# Antibody substitutions against a helix-hairpin-helix protein

The target is a helix-hairpin-helix DNA-binding motif class 1 domain-containing protein from a Gemmatimonadota bacterium.

Target sequence: MQSSTTPRPNALRETARRAAQLARPLLPGERVDLDHADVSEITRLPRIGPALAQRIVAWRSEHGPFGTLARLDSVPGVGAKLLDAIRPFVVQP

Starting antibody Fv, numbered sequentially along each chain: VH: QVQLVESGGGVVQPGRSLRLSCAASGFTFSDAEMHWVRQAPGKGLEWVALIKSVSGEKYYSDSVKGRFTISRDNSKNTLYLQLKSLRPDDTAVYYCVGIFNDDNNDLKEHWGQGTLVTVSS VL: DIQMTQSPSSLSASIGDRVTITCRASRHIENMLNWYQHKPGRAPKLLIYEASNLQAGVPSRFSGSGSGTDFTFTISSLQPEDFATYYCQQNYGNRYAFGGGTKVDIK

Predicted complex (target, then binder):
Amino acid sequence: MQSSTTPRPNALRETARRAAQLARPLLPGERVDLDHADVSEITRLPRIGPALAQRIVAWRSEHGPFGTLARLDSVPGVGAKLLDAIRPFVVQP
Amino acid sequence: QVQLVESGGGVVQPGRSLRLSCAASGFTFSDAEMHWVRQAPGKGLEWVALIKSVSGEKYYSDSVKGRFTISRDNSKNTLYLQLKSLRPDDTAVYYCVGIFNDDNNDLKEHWGQGTLVTVSS
Amino acid sequence: DIQMTQSPSSLSASIGDRVTITCRASRHIENMLNWYQHKPGRAPKLLIYEASNLQAGVPSRFSGSGSGTDFTFTISSLQPEDFATYYCQQNYGNRYAFGGGTKVDIK
Repeated sequence: MQSSTTPRPNALRETARRAAQLARPLLPGERVDLDHADVSEITRLPRIGPALAQRIVAWRSEHGPFGTLARLDSVPGVGAKLLDAIRPFVVQP
Repeated sequence: QVQLVESGGGVVQPGRSLRLSCAASGFTFSDAEMHWVRQAPGKGLEWVALIKSVSGEKYYSDSVKGRFTISRDNSKNTLYLQLKSLRPDDTAVYYCVGIFNDDNNDLKEHWGQGTLVTVSS
Repeated sequence: DIQMTQSPSSLSASIGDRVTITCRASRHIENMLNWYQHKPGRAPKLLIYEASNLQAGVPSRFSGSGSGTDFTFTISSLQPEDFATYYCQQNYGNRYAFGGGTKVDIK
């Protein structure tokens, strides 16, 4: 039974594969569901860094799902130009 | 050139209503998160309300919630503040403020010159 | 509402002095804090955004630091045009608030 405090070699390889997958740009047709996605997936969207992605997830945890893309602007730091940029890459209502 | 021009201020009695307007030009108004900020004579700045650019969600300070209504008409590039149940401590210069990111993602913040509301008997 | 406690409420300083102003938020606001300069008869001017970022066109003698609840604004060498009232302002969570202001007067 593995210790929970130190990653094993296989766990490090899986972490590296997920990191590489999440570092790539979104392909056409790939969509992020803002009501369920984690910080790593949200960070793949254009103009969204880790800090803003964390803020999006925290807002959703406190206030419930966004429901519409427009309501994402309730998160500080999200404005009209950011919403236009991410619209092709998010699950539509 | 960005301009924000407030109007509609004046002298009114307590309990009355007033509507402020802010005419905007020189930027894409629908991109901007719009705010009202006021300053009472001899006092500091006080945030009053905001309206989000896309969702249209509205937020108010506790001091005005339930009495003031912020709204916008993007087709007229105009921001509004409806002030109801006015009190003497609502006396202030009211500023229109627009906040948006430009095409280079630089933060832009523009202030109007303000309009004076005086609430007195 | 998040309360902003700004200190001091006023100070006197000479040209060339280092001026330090602090703001404390009643809860954690990340780096979502701005600093404004306000002179009578003029609209307030944004100097620092997101705690430490200098707005374009603002002289480098102005700086900001901090995160969470404690924030500091500094003028490294006070100039004649810097006599004004300074405000911190939090924009966390869509319920904005200004600090009480700090009037910087000539000594």

However plausible they seem, all structures and binding effects described here are computed predictions, not measurements.

## CDR-H2 and the surrounding loops

The first variant is VH E57M with VL N94H. In the parent sequence, VH Glu57 forms a salt bridge with target Arg71 and a hydrogen bond with target Ser74, whose backbone also bonds to VL Asn94. Per the model, the pair probably lowers affinity. No reliable complex emerges, and either substitution could be responsible.

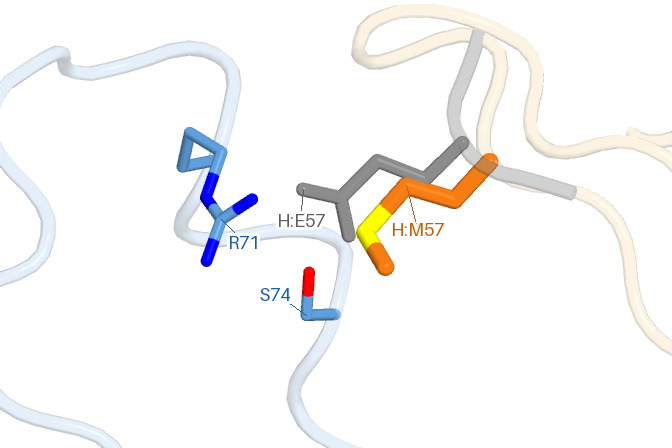
VH E57M near target Arg71 and Ser74, with the old side chain gray, the new one orange and target residues blue. Dashes in these pictures mark polar contacts in a single prediction; the discussion ignores those that don't recur across predictions.

In VH D31N/K52A, the replaced Asp31 rests on target Ala80 and pairs with Lys81, while VH Lys52 lies against target Asp73 and hydrogen-bonds to its backbone. This variant is a far weaker predicted hit than the parent sequence. Its placement is uncertain, perhaps because two charged contacts disappear together.

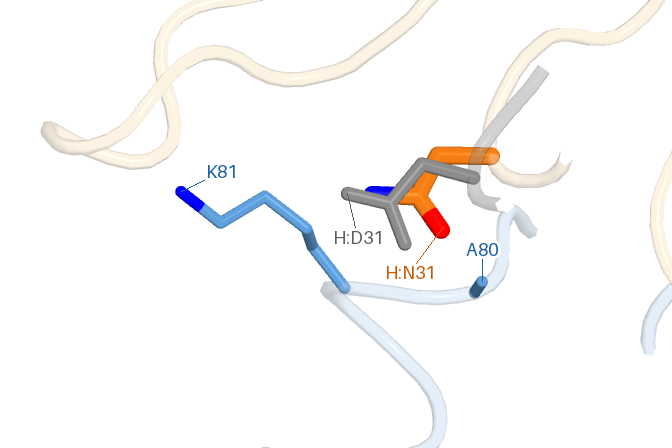
VH D31N beside target Ala80 and Lys81.

VH S53L/D103R with VL Y92W replaces a serine grazing target Asp73 and Ala80, an aspartate paired with target Lys81, and a tyrosine lacking persistent contact. The modelled binder holds the target much less firmly. The model cannot settle on a complex. Arginine facing lysine could be repulsive, although the two bulkier residues may also contribute.

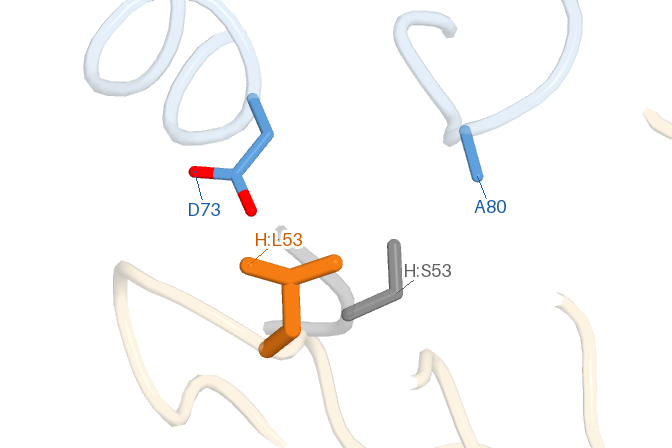
VH S53L near target Asp73 and Ala80.

VH A32S adds a hydroxyl to a CDR-H1 residue that has no lasting contact with the target. The predicted verdict is a severely impaired binder, with no dependable binding geometry. Contacts do not explain this; the alanine may support the loop's shape.

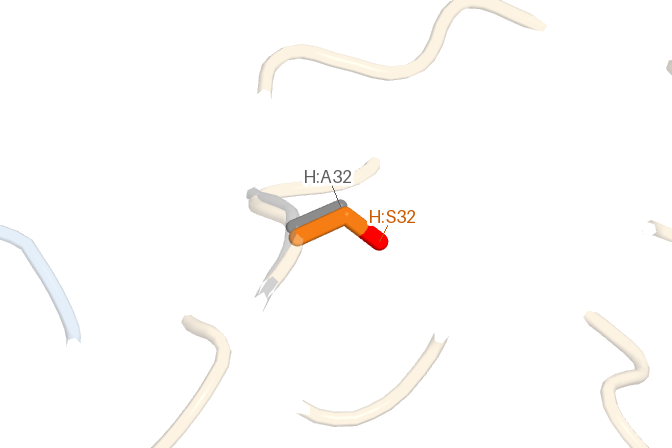
VH A32S laid onto the parent pose, with no target residue close enough to draw.

Next comes VH D31I/S55A/Y59F. Besides the VH Asp31 salt bridge, this alters VH Ser55, which nestles against target Ala70 and Arg71 and hydrogen-bonds to Asp73, and VH Tyr59, which brushes target Ser74. According to the model, affinity probably falls sharply. The arrangement is unresolved, and since each substitution removes a polar group, none can be singled out.

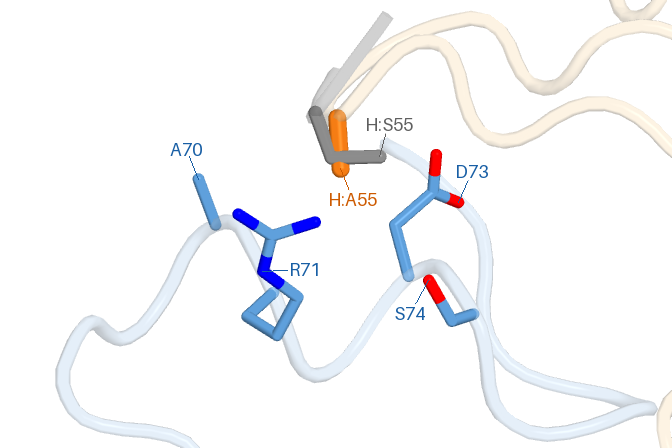
VH S55A with target Ala70, Arg71, Asp73 and Ser74.

VH K52R/E57N changes the lysine bonded to the backbone of target Asp73 and the glutamate bridging to target Arg71. The result is a much weaker computed hit, with no trustworthy placement. Arginine keeps the charge but has a broader tip that may fit poorly, though its effect is not separated from the asparagine's.

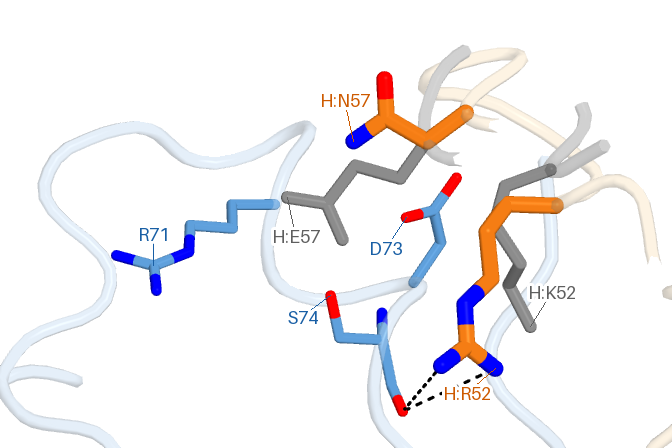
VH K52R/E57N near target Arg71, Asp73 and Ser74.

## CDR-L3, CDR-H3 and CDR-L1

VL N94D changes only the asparagine bonded to the backbone of target Ser74. In the prediction, the binder grips far less firmly and finds no clear position. Aspartate is similar in size but cannot donate a side-chain hydrogen bond, so the amide plausibly serves as a donor to a backbone carbonyl.

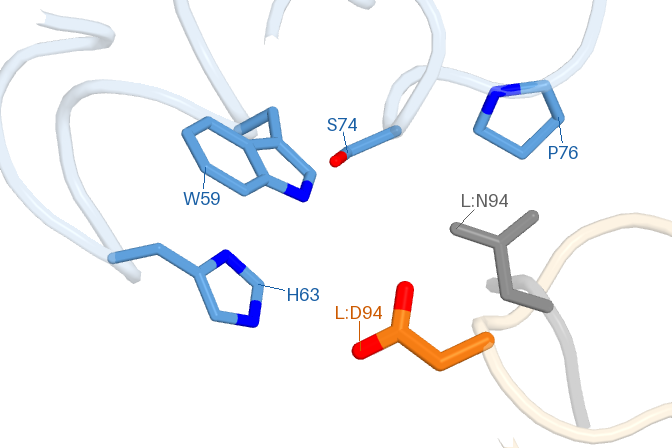
VL N94D laid onto the parent pose, near target Trp59, His63, Ser74 and Pro76.

VH D31W/D103F with VL Y92I replaces both aspartates that pair with target Lys81, plus the tyrosine without steady contact. The computed verdict is a greatly impaired binder. No convincing complex forms, possibly because large aromatic groups deprive the lysine of both its acidic partners.

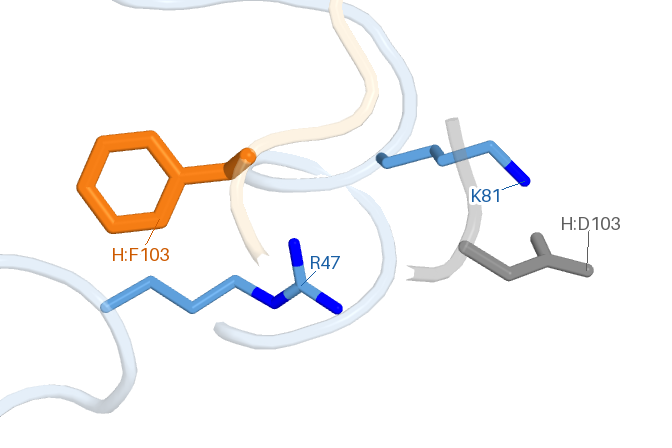
VH D103F laid onto the parent pose, beside target Arg47 and Lys81.

VH N105D places a charge on a residue that hydrogen-bonds to target Arg47. Per the model, it probably leaves affinity about the same, and the parent sequence is retained. The contact becomes a salt bridge, and VH Lys52 gains contact with target Ser74. The cost of stripping water from the charges may cancel their attraction.

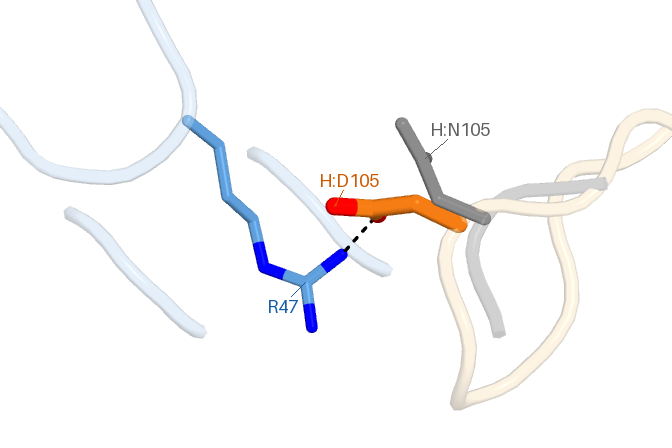
VH N105D beside target Arg47.

VL M32E replaces a methionine lying against target Arg55 and Pro76. The variant is a weaker predicted hit. The glutamate makes no steady contact and the binder shifts: VH Asp31 leaves target Ala80, while VH Lys52, Val54 and Asn105 gain contacts. Despite the arginine's charge, this site appears to prefer a nonpolar group against the proline ring and the arginine's hydrocarbon stem.

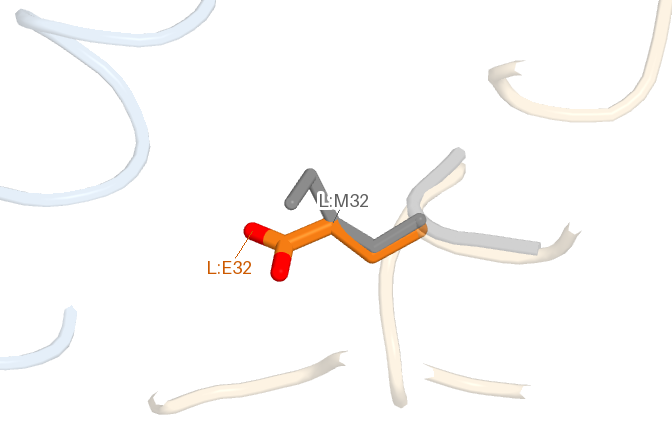
VL M32E with the old binder laid onto the new pose, and no target residue close enough to draw.

VL N91G removes a side chain that only skims target Pro76. The binder is expected to hold on much less firmly, and its position becomes uncertain. So slight a contact hardly explains the loss; glycine may make CDR-L3 too flexible.

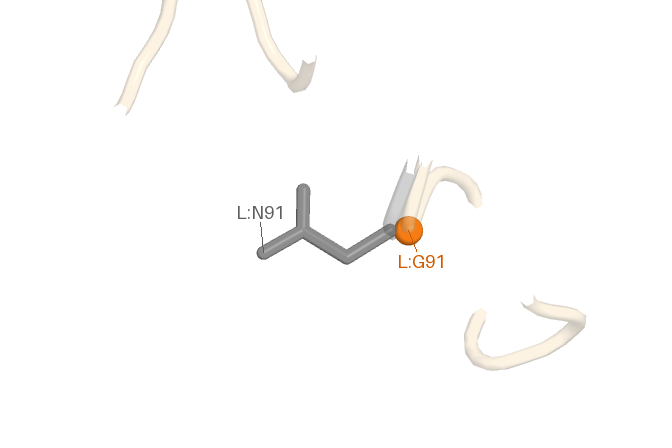
VL N91G laid onto the parent pose, with no target residue close enough to draw.

## The heavy-chain loops

VH S53K/D103E lengthens both the serine near target Asp73 and Ala80 and the aspartate paired with target Lys81. The model's verdict is a badly impaired binder, without a credible complex. Glutamate preserves the charge, so altered reach or crowding by the new lysine may be the cause.

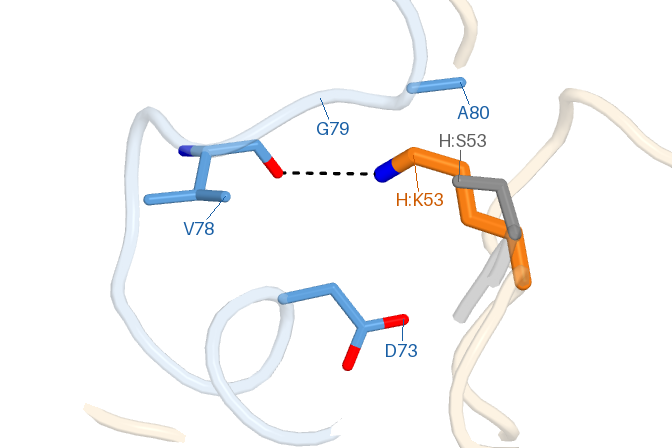
VH S53K near target Asp73, Val78, Gly79 and Ala80.

VH S55F replaces the serine that sits against target Ala70 and Arg71 and bonds to Asp73. The model suggests a steep drop in affinity and gives no dependable arrangement. Phenylalanine lacks the hydroxyl and is probably too large for this close approach to the target's helix.

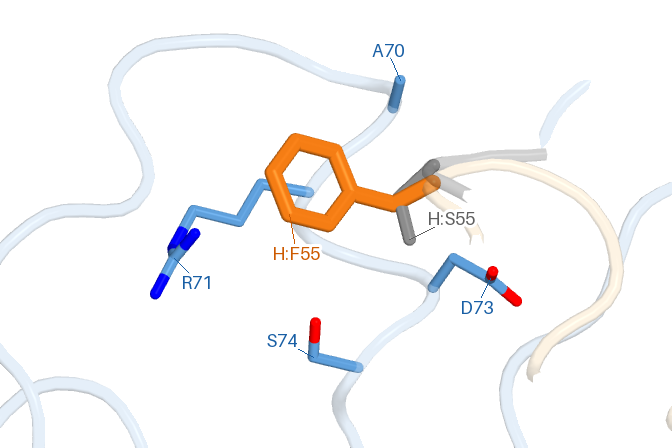
VH S55F with target Ala70, Arg71, Asp73 and Ser74.

VH I99A shortens a CDR-H3 residue with no persistent target contact. It is a stronger predicted hit and becomes the parent sequence. The alanine makes no steady contact either. VH Lys52 now touches target Ser74, but that also occurs with VH N105D and VL M32E, so contacts do not explain the gain. A smaller side chain may let the loop settle more favorably.

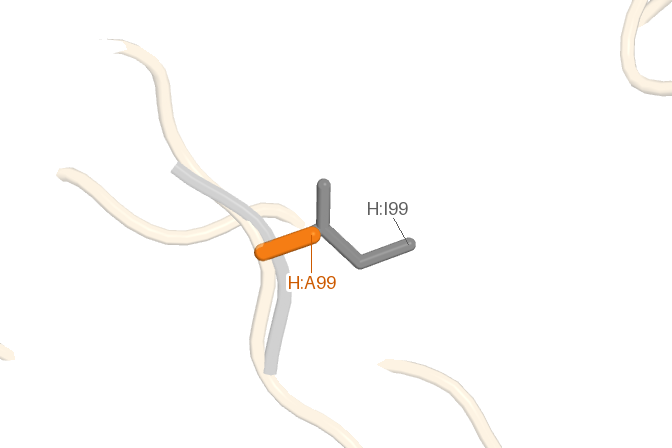
VH I99A, with no target residue close enough to draw.

## CDR-L3 and the contacts with target arginines

VL N91S revisits the asparagine that skims target Pro76. The modelled binder holds the target about as firmly, and the parent sequence stays unchanged. Serine touches the proline just as lightly. Together with the glycine result, this suggests that a small side chain suffices to support the loop.

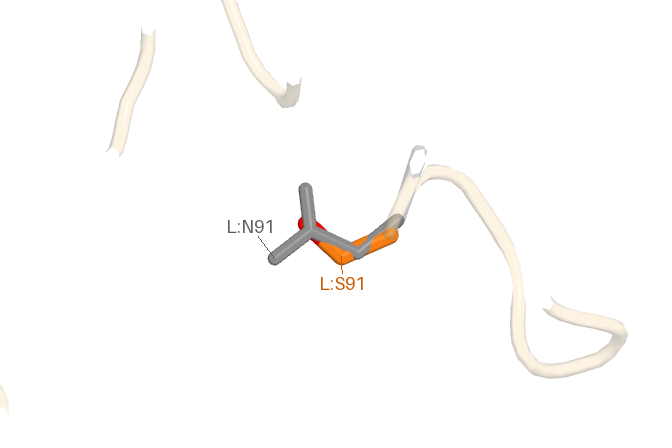
VL N91S, with no target residue close enough to draw.

The same substitution returns in VH D103S with VL N91S/G93S. In the current parent sequence, VH Asp103 lies against target Lys81, pairs with its charge and makes a backbone hydrogen bond with target Arg47; both VL residues graze target Pro76. The predicted verdict is an improved binder, and all three substitutions are carried forward. VH Ser103 keeps only the backbone bond, and the VL contacts remain slight, so no new contact accounts for the gain. VL G93S may stiffen its loop, but it is not tested alone.

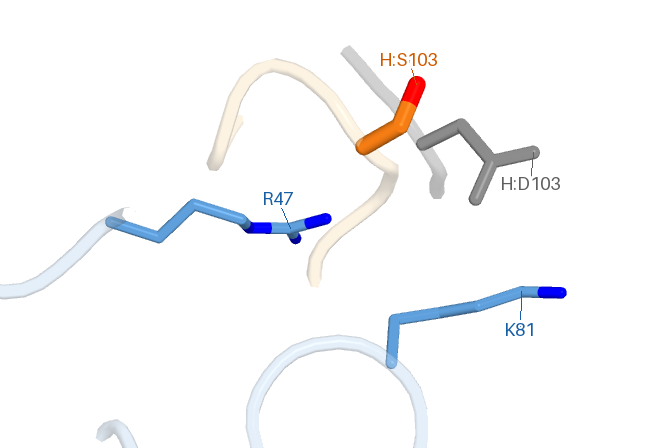
VH D103S beside target Arg47 and Lys81.

VH E57L/S103D replaces the glutamate engaging target Arg71 and Ser74 and reverts the serine whose backbone bonds to target Arg47. Per the model, the pair probably boosts affinity, and it becomes the parent sequence. VH Asp103 keeps the backbone bond and regains its salt bridge with target Lys81, while VH Leu57 only brushes its neighbors. The restored bridge may help, though the effects are not separated. The bridge to target Arg71 is evidently dispensable in this background.

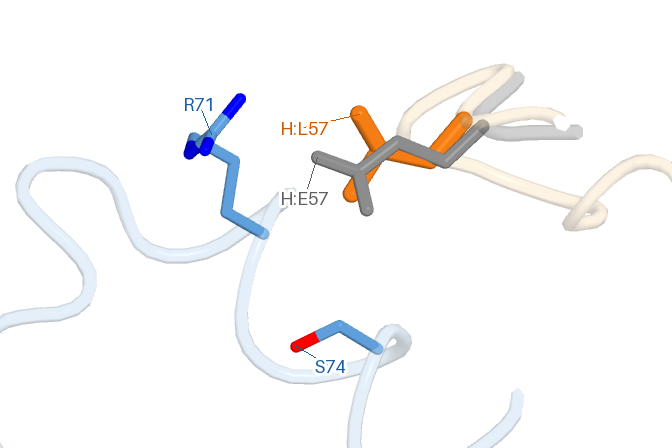
VH E57L near target Arg71 and Ser74.

VH S30D/S55T/Y59W alters a serine grazing target Ala80, the serine bonded to target Asp73, and the tyrosine brushing target Ser74. It is a weaker computed hit and is set aside. VH Asp30 has no steady contact, VH Thr55 keeps the hydrogen bonds and also presses on target Asp73, and VH Trp59 lies against target Trp59 and Ser74. VH Val54 and VL Asn94 gain contacts too. The added contacts do not explain the decline, which could reflect strain or the new charge.

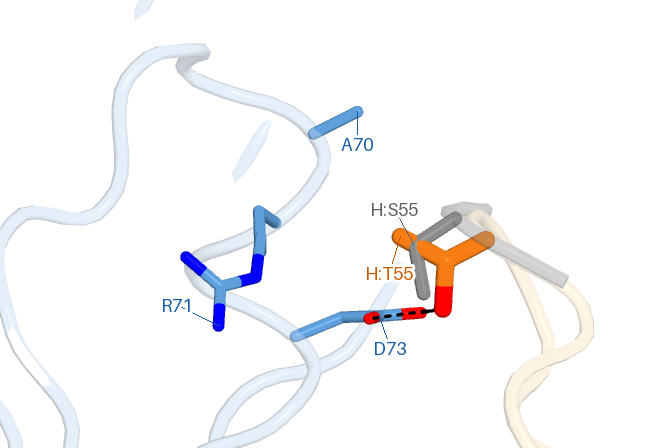
VH S55T with target Ala70, Arg71 and Asp73.

## The whole interface

The best design carries VH E57L/I99A and VL N91S/G93S. It is predicted to bind far better than the starting antibody, with a confidently modelled interface.

Final sequence: VH: QVQLVESGGGVVQPGRSLRLSCAASGFTFSDAEMHWVRQAPGKGLEWVALIKSVSGLKYYSDSVKGRFTISRDNSKNTLYLQLKSLRPDDTAVYYCVGAFNDDNNDLKEHWGQGTLVTVSS VL: DIQMTQSPSSLSASIGDRVTITCRASRHIENMLNWYQHKPGRAPKLLIYEASNLQAGVPSRFSGSGSGTDFTFTISSLQPEDFATYYCQQSYSNRYAFGGGTKVDIK

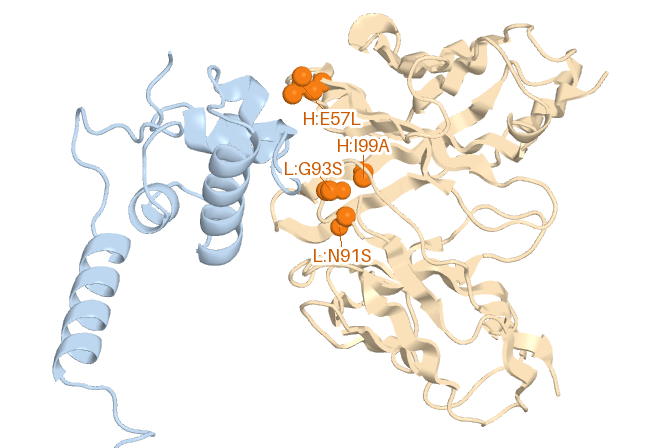
The final complex, with the target pale blue, the binder pale orange and side chains that differ from the start shown as orange spheres.

The predictions favor a close fit of CDR-H2 around target Asp73. VH Lys52 bonds to its backbone, VH Ser55 supplies a small hydroxyl side chain, and VH Val54 covers the nonpolar patch of target Ala70, Ala80 and Leu83. On the light chain, they favor a neutral amide at VL 94 for the backbone of target Ser74 and a nonpolar VL Met32 against target Arg55 and Pro76, with VL Glu30 pairing with that arginine.

VH Asp103 bridges to target Lys81, although serine is tolerated there, and VH Asp31 rests against target Ala80 and Lys81. VH Asp102 and Asp103 hold target Arg47 through backbone hydrogen bonds. Away from the main contacts, the model prefers alanine at VH 32 and VH 99, and the best design has serines at VL 91 and 93.

The predictions argue against a bulky ring at VH 55, acids at VL 32 or 94, and glycine at VL 91. Longer side chains at VH 53 are also suspect, though tested only in combination. Extra salt bridges or contacts do not by themselves raise predicted affinity for this target.